The target is the Ada DNA repair metal-binding domain-containing protein from Actinomycetota.

Target sequence: MPGATVILMSLMITAMRRSIWLLLIGAVGGVAWGWWRDHNAPPSPSAPPEWPPLEPVTVEPVADVAHWVPSNDDGSCPPNHPIKANDKSNIFHVPGGRFYERTKAERCYQTAEAALADGYRKAKA

Starting nanobody, numbered sequentially along the chain: QLQLVESGGGLVQAGGSMRLSCAASRNVIFAGQGWHRQAPGKQRELVAKITVTGIRYADSVKGRFTISRDNTKNTVYLQMNSLKVEDTAVYYCAAVDYYTDEDYWGQGTQVTVSS

Structure prediction before any mutation:
Amino acid sequence: MPGATVILMSLMITAMRRSIWLLLIGAVGGVAWGWWRDHNAPPSPSAPPEWPPLEPVTVEPVADVAHWVPSNDDGSCPPNHPIKANDKSNIFHVPGGRFYERTKAERCYQTAEAALADGYRKAKA
Amino acid sequence: QLQLVESGGGLVQAGGSMRLSCAASRNVIFAGQGWHRQAPGKQRELVAKITVTGIRYADSVKGRFTISRDNTKNTVYLQMNSLKVEDTAVYYCAAVDYYTDEDYWGQGTQVTVSS
């Protein structure tokens, strides 16, 4: 009997502490976000990252990497460049994706990595 | 959460100029940053973007529009010169995070070119 009572009180105290922790984490996160947004006059950057000029600093690509070709007239891609990139959505689709067949590409990429380097996002489906 | 905020839109006469700005709320490395537009009754189209491989413009704006980036302010700009009525659209800032492959879109800013 006494062991069960102590266990119940301990579980209740732990549950209360866990709930208090979750509320405090949520409240701190919300206040910090709101404060940051409200005080977002442009701060002096403490050390602005130097973005390189428009030339990317990359590992030298393999000779045939990042190649793309224009899509066929119907928006399809040839077999050697199967990654469909759509400029309207700024999304690329890989073969087997839910919307791949319906996508009308403007550009066809050899690899997904090449499409990402040209600023497209991968389709989520 | 990263936010993109466009500014600088409005009404301008044909032949005029306008500059759009897009500020990112955090400094991240983007695979691409740029502008799309959507005219009434049309699909959204690419206007210009800065990517890892360089700058790209839509054919309809080459020679008239210039995209640039100020890395110290997390801001990308679109300078639009020799504006035409056909350039009338809502202009959206867009970016793709290099590491997470997440995209972000601004709310859009209206640009209206009157004849």

Every structure and every change in binding described here is a prediction, not a measurement.

Our first round makes D103E in the starting design, our template until something outranks it. In the binder's CDR3, Asp103 rests against the target's Arg121 and forms a salt bridge with it. Would D103E tighten or loosen the predicted grip? Loosen it, greatly, so the template stays. The variant has no reliable placement on the target. Since the charge is unchanged, the extra methylene probably carries the carboxylate past its best position.

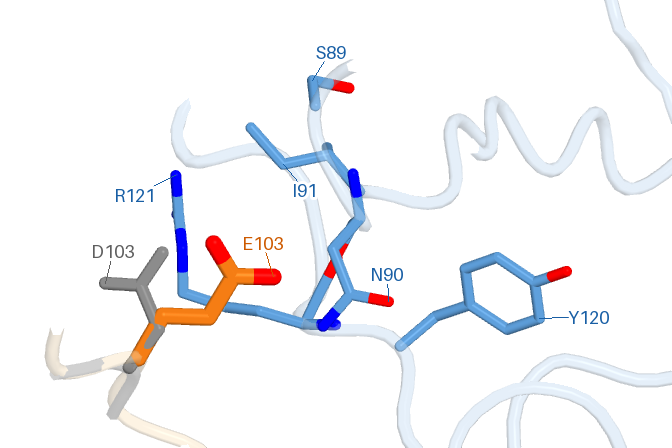
D103E, with the old side chain in gray, the new one in orange, and target residues including Asn90 and Arg121 in blue. The close-ups each come from a single predicted structure, whose polar contacts are dashed; the text follows the consensus of the predictions, so the two can differ.

Nearby, the binder's Asp101 lies against target Arg121 and Lys122 and hydrogen-bonds to the Lys122 backbone. What is your verdict on D101Q: a help, a hindrance, or neither? A large help, by prediction, and this variant becomes the template. The binder shifts, bringing both Gln101 and its own Tyr98 against target Leu116. Perhaps shedding the charge frees the loop to settle by this hydrophobic side chain.

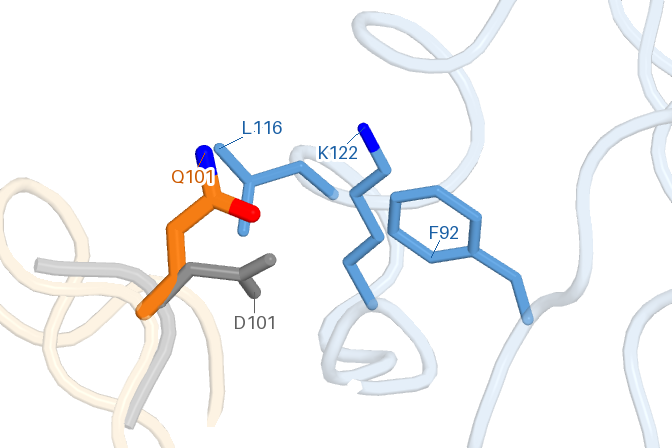
D101Q beside target Phe92, Leu116 and Lys122.

Binder Glu102 makes a salt bridge with target Lys124. Which better describes the E102P variant: a stronger binder than the template, or a weaker one? A much weaker one, as modelled. Proline only grazes target Arg121. The lost charge pair is the likely cost, though the ring may also constrain the loop awkwardly.

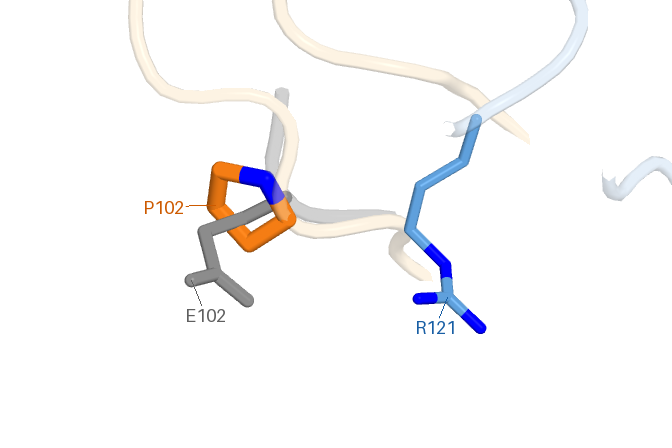
E102P beside target Arg121.

Return to binder Asp103, still paired with target Arg121. If we introduce D103Q, should we expect the binder to improve? No, expect a decline. In a shifted pose, glutamine hydrogen-bonds to the target's Asn90 and Ser89 backbone and lies against Asn90 and Arg121. These neutral contacts apparently cannot repay the loss of the salt bridge.

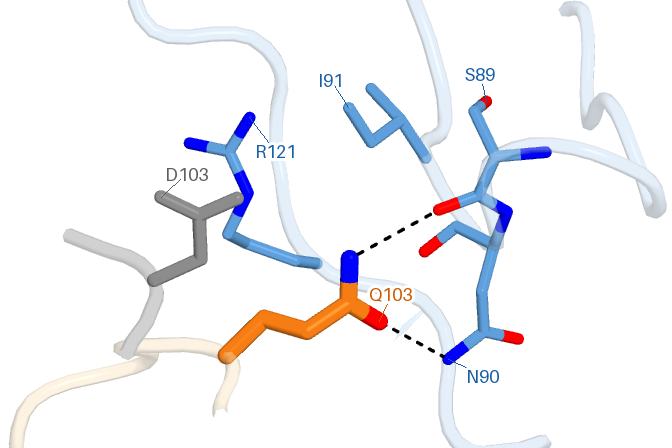
D103Q among target Ser89, Asn90, Ile91 and Arg121.

In CDR2, Thr51 hydrogen-bonds to the backbone of target Ala117 and sits against Asp118. What happens to binding in the T51Y variant? It is predicted to fall sharply. No convincing complex emerges, which suggests that a spot so near the target's backbone has no room for an aromatic ring.

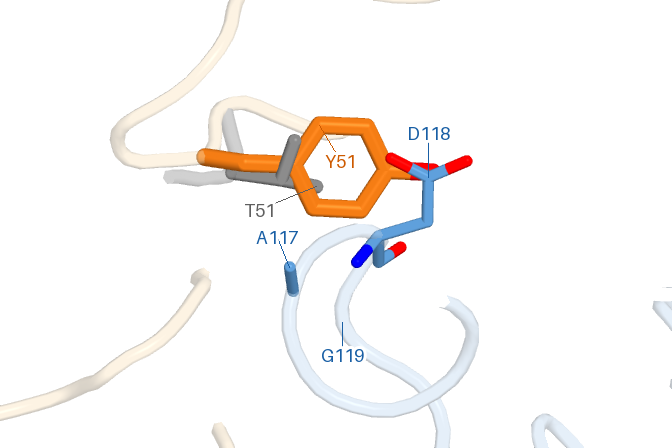
T51Y beside target Ala117, Asp118 and Gly119.

Val96, in CDR3, nestles against target Tyr120 and Arg121. Would V96F tighten or loosen the grip? Loosen it considerably, the prediction says. The binder cannot be placed with confidence. Both side chains are hydrophobic, so size and shape are the likely trouble: phenylalanine may prop apart surfaces that valine lets meet.

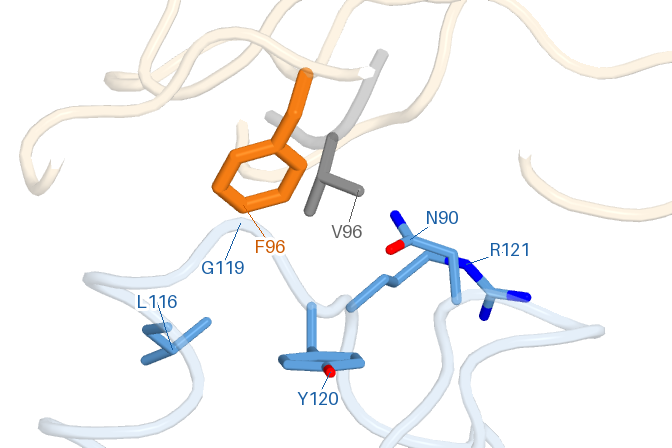
V96F among target Asn90, Leu116, Gly119, Tyr120 and Arg121.

The binder's Arg56 forms a salt bridge with target Asp87, hydrogen-bonds to Tyr120, and lies against Arg107 despite their like charges. Is R56Y a help, a hindrance, or neither? A severe hindrance to predicted binding, with no dependable pose to inspect. Tyrosine removes the positive charge near target Arg107, but giving up the attraction to Asp87 presumably costs much more.

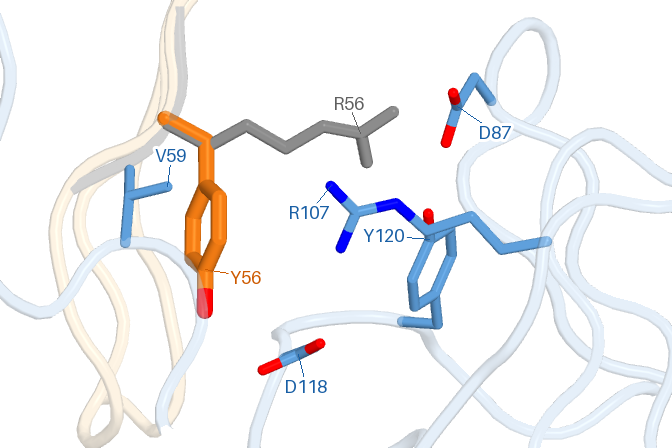
R56Y with target residues including Asp87, Arg107 and Tyr120.

The template's Gln101 rests on target Leu116. Is the Q101P variant a stronger binder or a weaker one? A stronger one, as computed, and it takes over as the template. Proline only brushes target Arg121, Lys122 and Lys124. The pose moves, and binder Tyr98 eases off Leu116, while in CDR2 Thr51 reaches target Gly119 and Thr53 gains a backbone-to-backbone hydrogen bond with target Ala117. Proline may therefore act indirectly, shaping CDR3 so that CDR2 seats better.

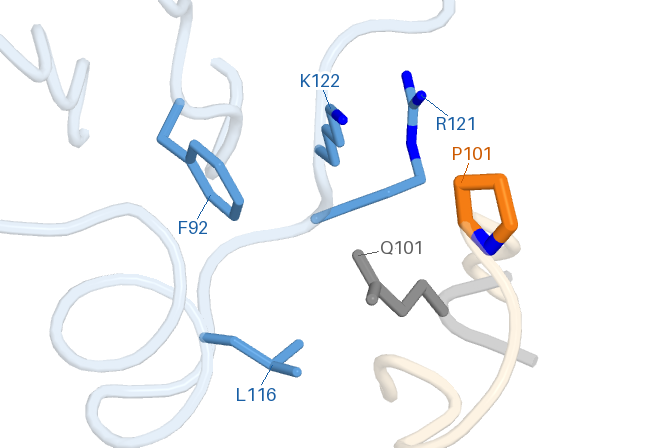
Q101P near target Phe92, Leu116, Arg121 and Lys122.

Besides that backbone bond, binder Thr53 leans on target Ala117 and hydrogen-bonds to Asp118. Should we expect an improvement from T53I? No, expect a decline. Isoleucine keeps the backbone bond and touches both target residues, but it has no hydroxyl to offer Asp118. That loss may explain the result, even though binder Thr51 picks up a hydrogen bond to Asp118 as the pose adjusts.

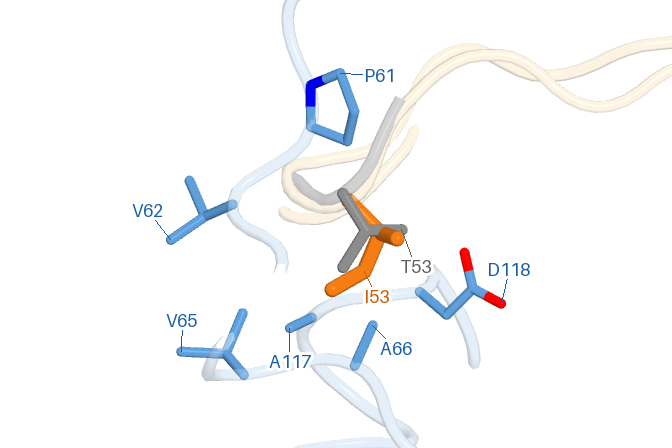
T53I with target residues including Val62, Val65, Ala117 and Asp118.

Tyr98 of CDR3 now makes only glancing contact with target Leu116. What happens to binding with Y98N? It is predicted to drop steeply. Asparagine skims Leu116 just as lightly, so the local contacts do not explain this. The binder does shift, and its Thr51 and Thr53 lose the contacts gained with Q101P, so tyrosine may help set the overall orientation.

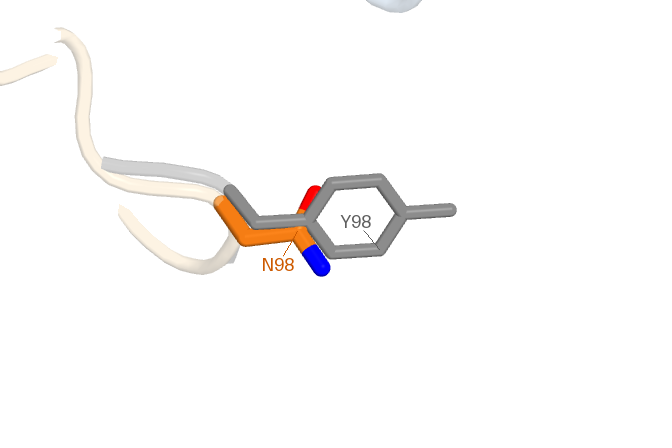
Y98N, with no target residue near enough to be drawn.

This round returns to binder Thr53, which holds the backbone of target Ala117 and hydrogen-bonds to the acidic Asp118. Would T53R tighten or loosen the modelled grip? Loosen it, by a lot. No trustworthy bound arrangement is found. Arginine could pair with aspartate in principle, but it is probably too long for a site that threonine already reaches.

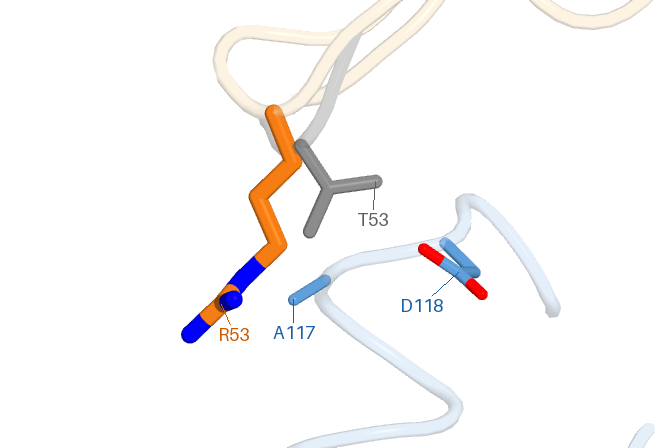
T53R beside target Ala117 and Asp118.

Over in CDR1, Ala31 touches target Leu116. What do you make of A31L: help, hindrance, or neither? A major hindrance, by prediction. Leucine still meets Leu116, but the binder moves, its Thr51 leaving target Gly119 and its Thr53 losing the backbone bond to Ala117. The added bulk seems to lever CDR2 out of its best position.

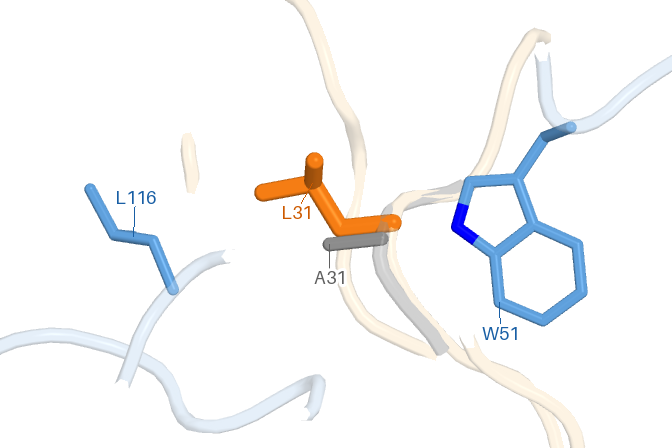
A31L near target Trp51 and Leu116.

Binder Lys49 donates hydrogen bonds to the target's Asn90 and Asp118 backbone. Does K49L give a stronger binder than the template, or a weaker one? A far weaker one is predicted, without a credible pose. Leucine's side chain can make neither bond and would likely leave those polar groups without a partner.

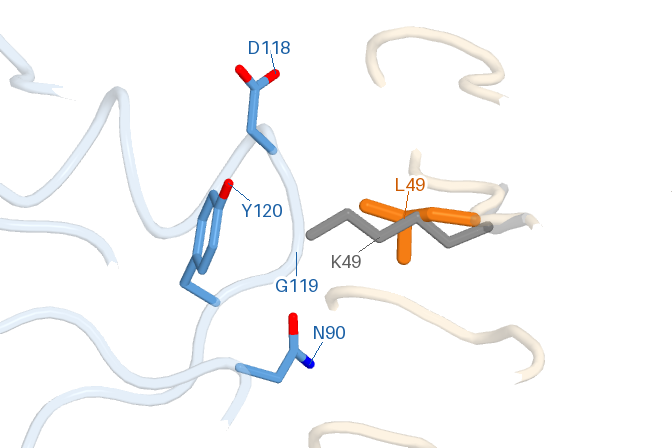
K49L among target Asn90, Asp118, Gly119 and Tyr120.

With Pro101 in the template, binder Asp103 retains its salt bridge to target Arg121. If we introduce D103E in this setting, should we expect improvement? No, expect a steep decline. The placement is again uncertain, suggesting that the preference for the shorter acid holds with either aspartate or proline at binder position 101.

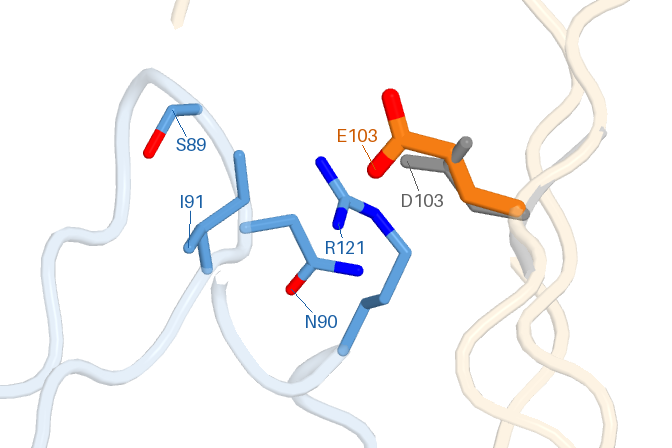
D103E near target Ser89, Asn90, Ile91 and Arg121.

Binder Arg56 likewise still engages target Asp87, Arg107 and Tyr120. What happens to binding when R56Y is made in this template? Predicted binding goes down a long way, and once more no reliable complex forms. The change in CDR3 apparently does not make up for the missing salt bridge.

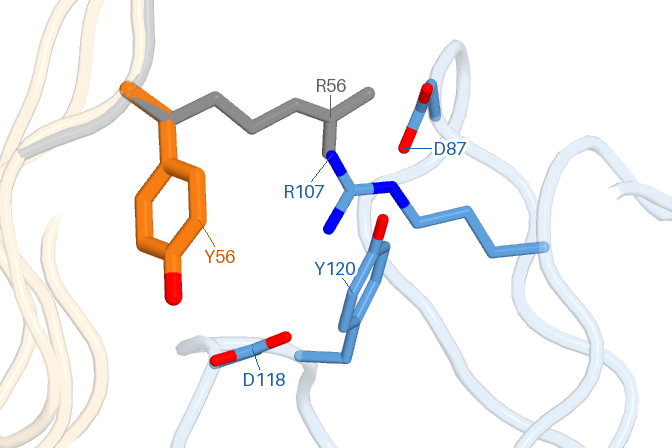
R56Y beside target Asp87, Arg107, Asp118 and Tyr120.

R56K puts a different positive side chain among those same target residues, Asp87, Arg107 and Tyr120. Would it tighten or loosen the grip? Loosen it greatly, as modelled, leaving the pose unresolved. Charge alone thus seems insufficient. Arginine's longer reach and broad guanidinium group can probably serve Asp87 and Tyr120 together in a way that lysine's amine cannot.

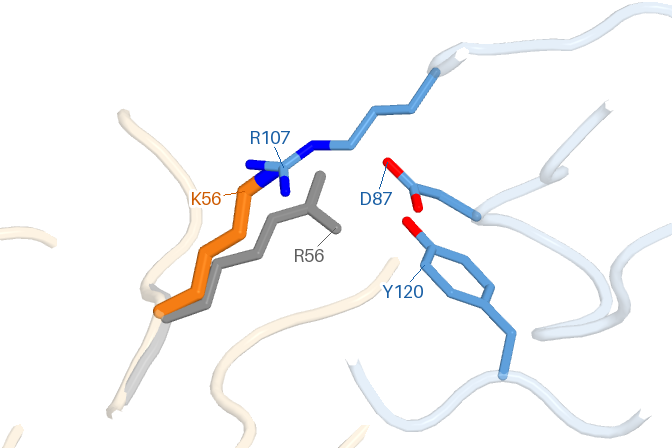
R56K beside target Asp87, Arg107 and Tyr120.

Val52, in CDR2, lies against target Ala117, and their backbones share a hydrogen bond. Your verdict on V52Y: help, hindrance, or neither? A hindrance, the prediction says. Tyrosine keeps the backbone bond and spreads across target Pro48, Pro49, Glu50 and Trp51. As the pose shifts, binder Tyr98 meets target Pro48 and binder Thr53 presses on Asp118, but the CDR2 contacts gained with Q101P disappear. A wider footprint is apparently worth less than a well-seated loop.

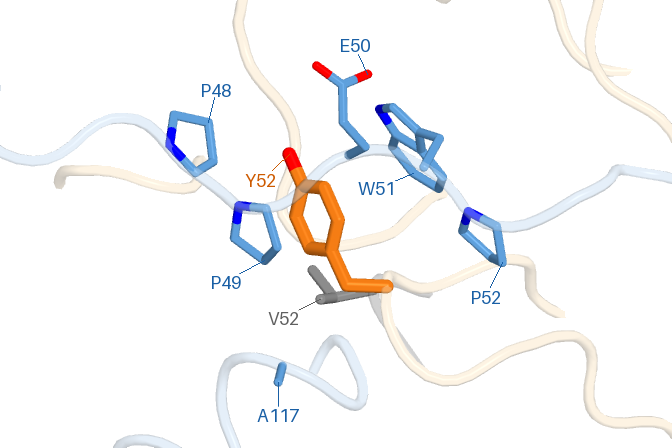
V52Y with target Ala117 and the stretch from Pro48 to Pro52.

Consider D103Q with Pro101 present, again replacing the binder aspartate that pairs with target Arg121. Is this variant stronger or weaker than the template? Much weaker, by prediction. The binder shifts, and glutamine again hydrogen-bonds to the target's Asn90 and Ser89 backbone while touching Arg121. Taken with the glutamate rounds, this suggests that the position needs both a negative charge and a short reach.

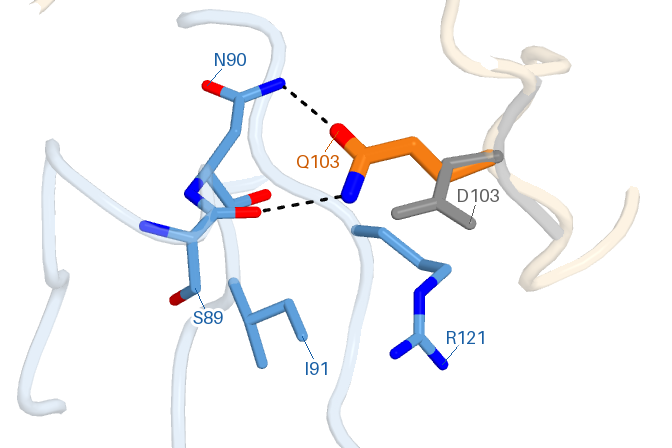
D103Q with target Ser89, Asn90, Ile91 and Arg121.

The best design in the series differs from the start only by D101P, reached through glutamine. It is predicted to bind far better than the start, with moderate confidence in its modelled interface.

Final sequence: QLQLVESGGGLVQAGGSMRLSCAASRNVIFAGQGWHRQAPGKQRELVAKITVTGIRYADSVKGRFTISRDNTKNTVYLQMNSLKVEDTAVYYCAAVDYYTPEDYWGQGTQVTVSS

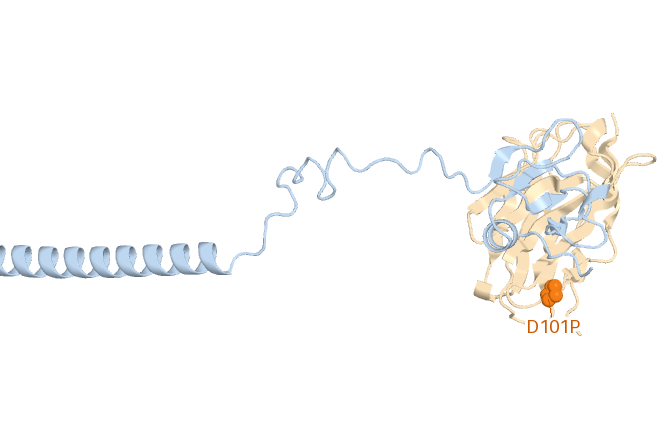
The whole final complex, with the target in pale blue, the binder in pale orange and its Pro101 side chain as orange spheres.

So what does this target want from a binder? The predictions favor closely fitted polar partners: Arg56 for target Asp87 and Tyr120, Lys49 for target Asn90 and the Asp118 backbone, Glu102 for target Lys124, and Asp103 for target Arg121. Along the target's stretch from Leu116 to Arg121, they favor compact binder residues: Ala31, Val52 and Val96 for packing, and Thr51 and Thr53 for hydrogen bonds as well. The framework's His36, Gln43 and Arg44 add contacts around target Asp87, Lys88 and Asn90, though no round tests them.

In CDR3, the predictions also prefer Pro101 and Tyr98, which hardly touch the target and may matter through loop shape. They argue against adding bulk at the compact positions, trading salt bridges for neutral contacts, and assuming that a side chain of the same charge will do at binder positions 56 and 103.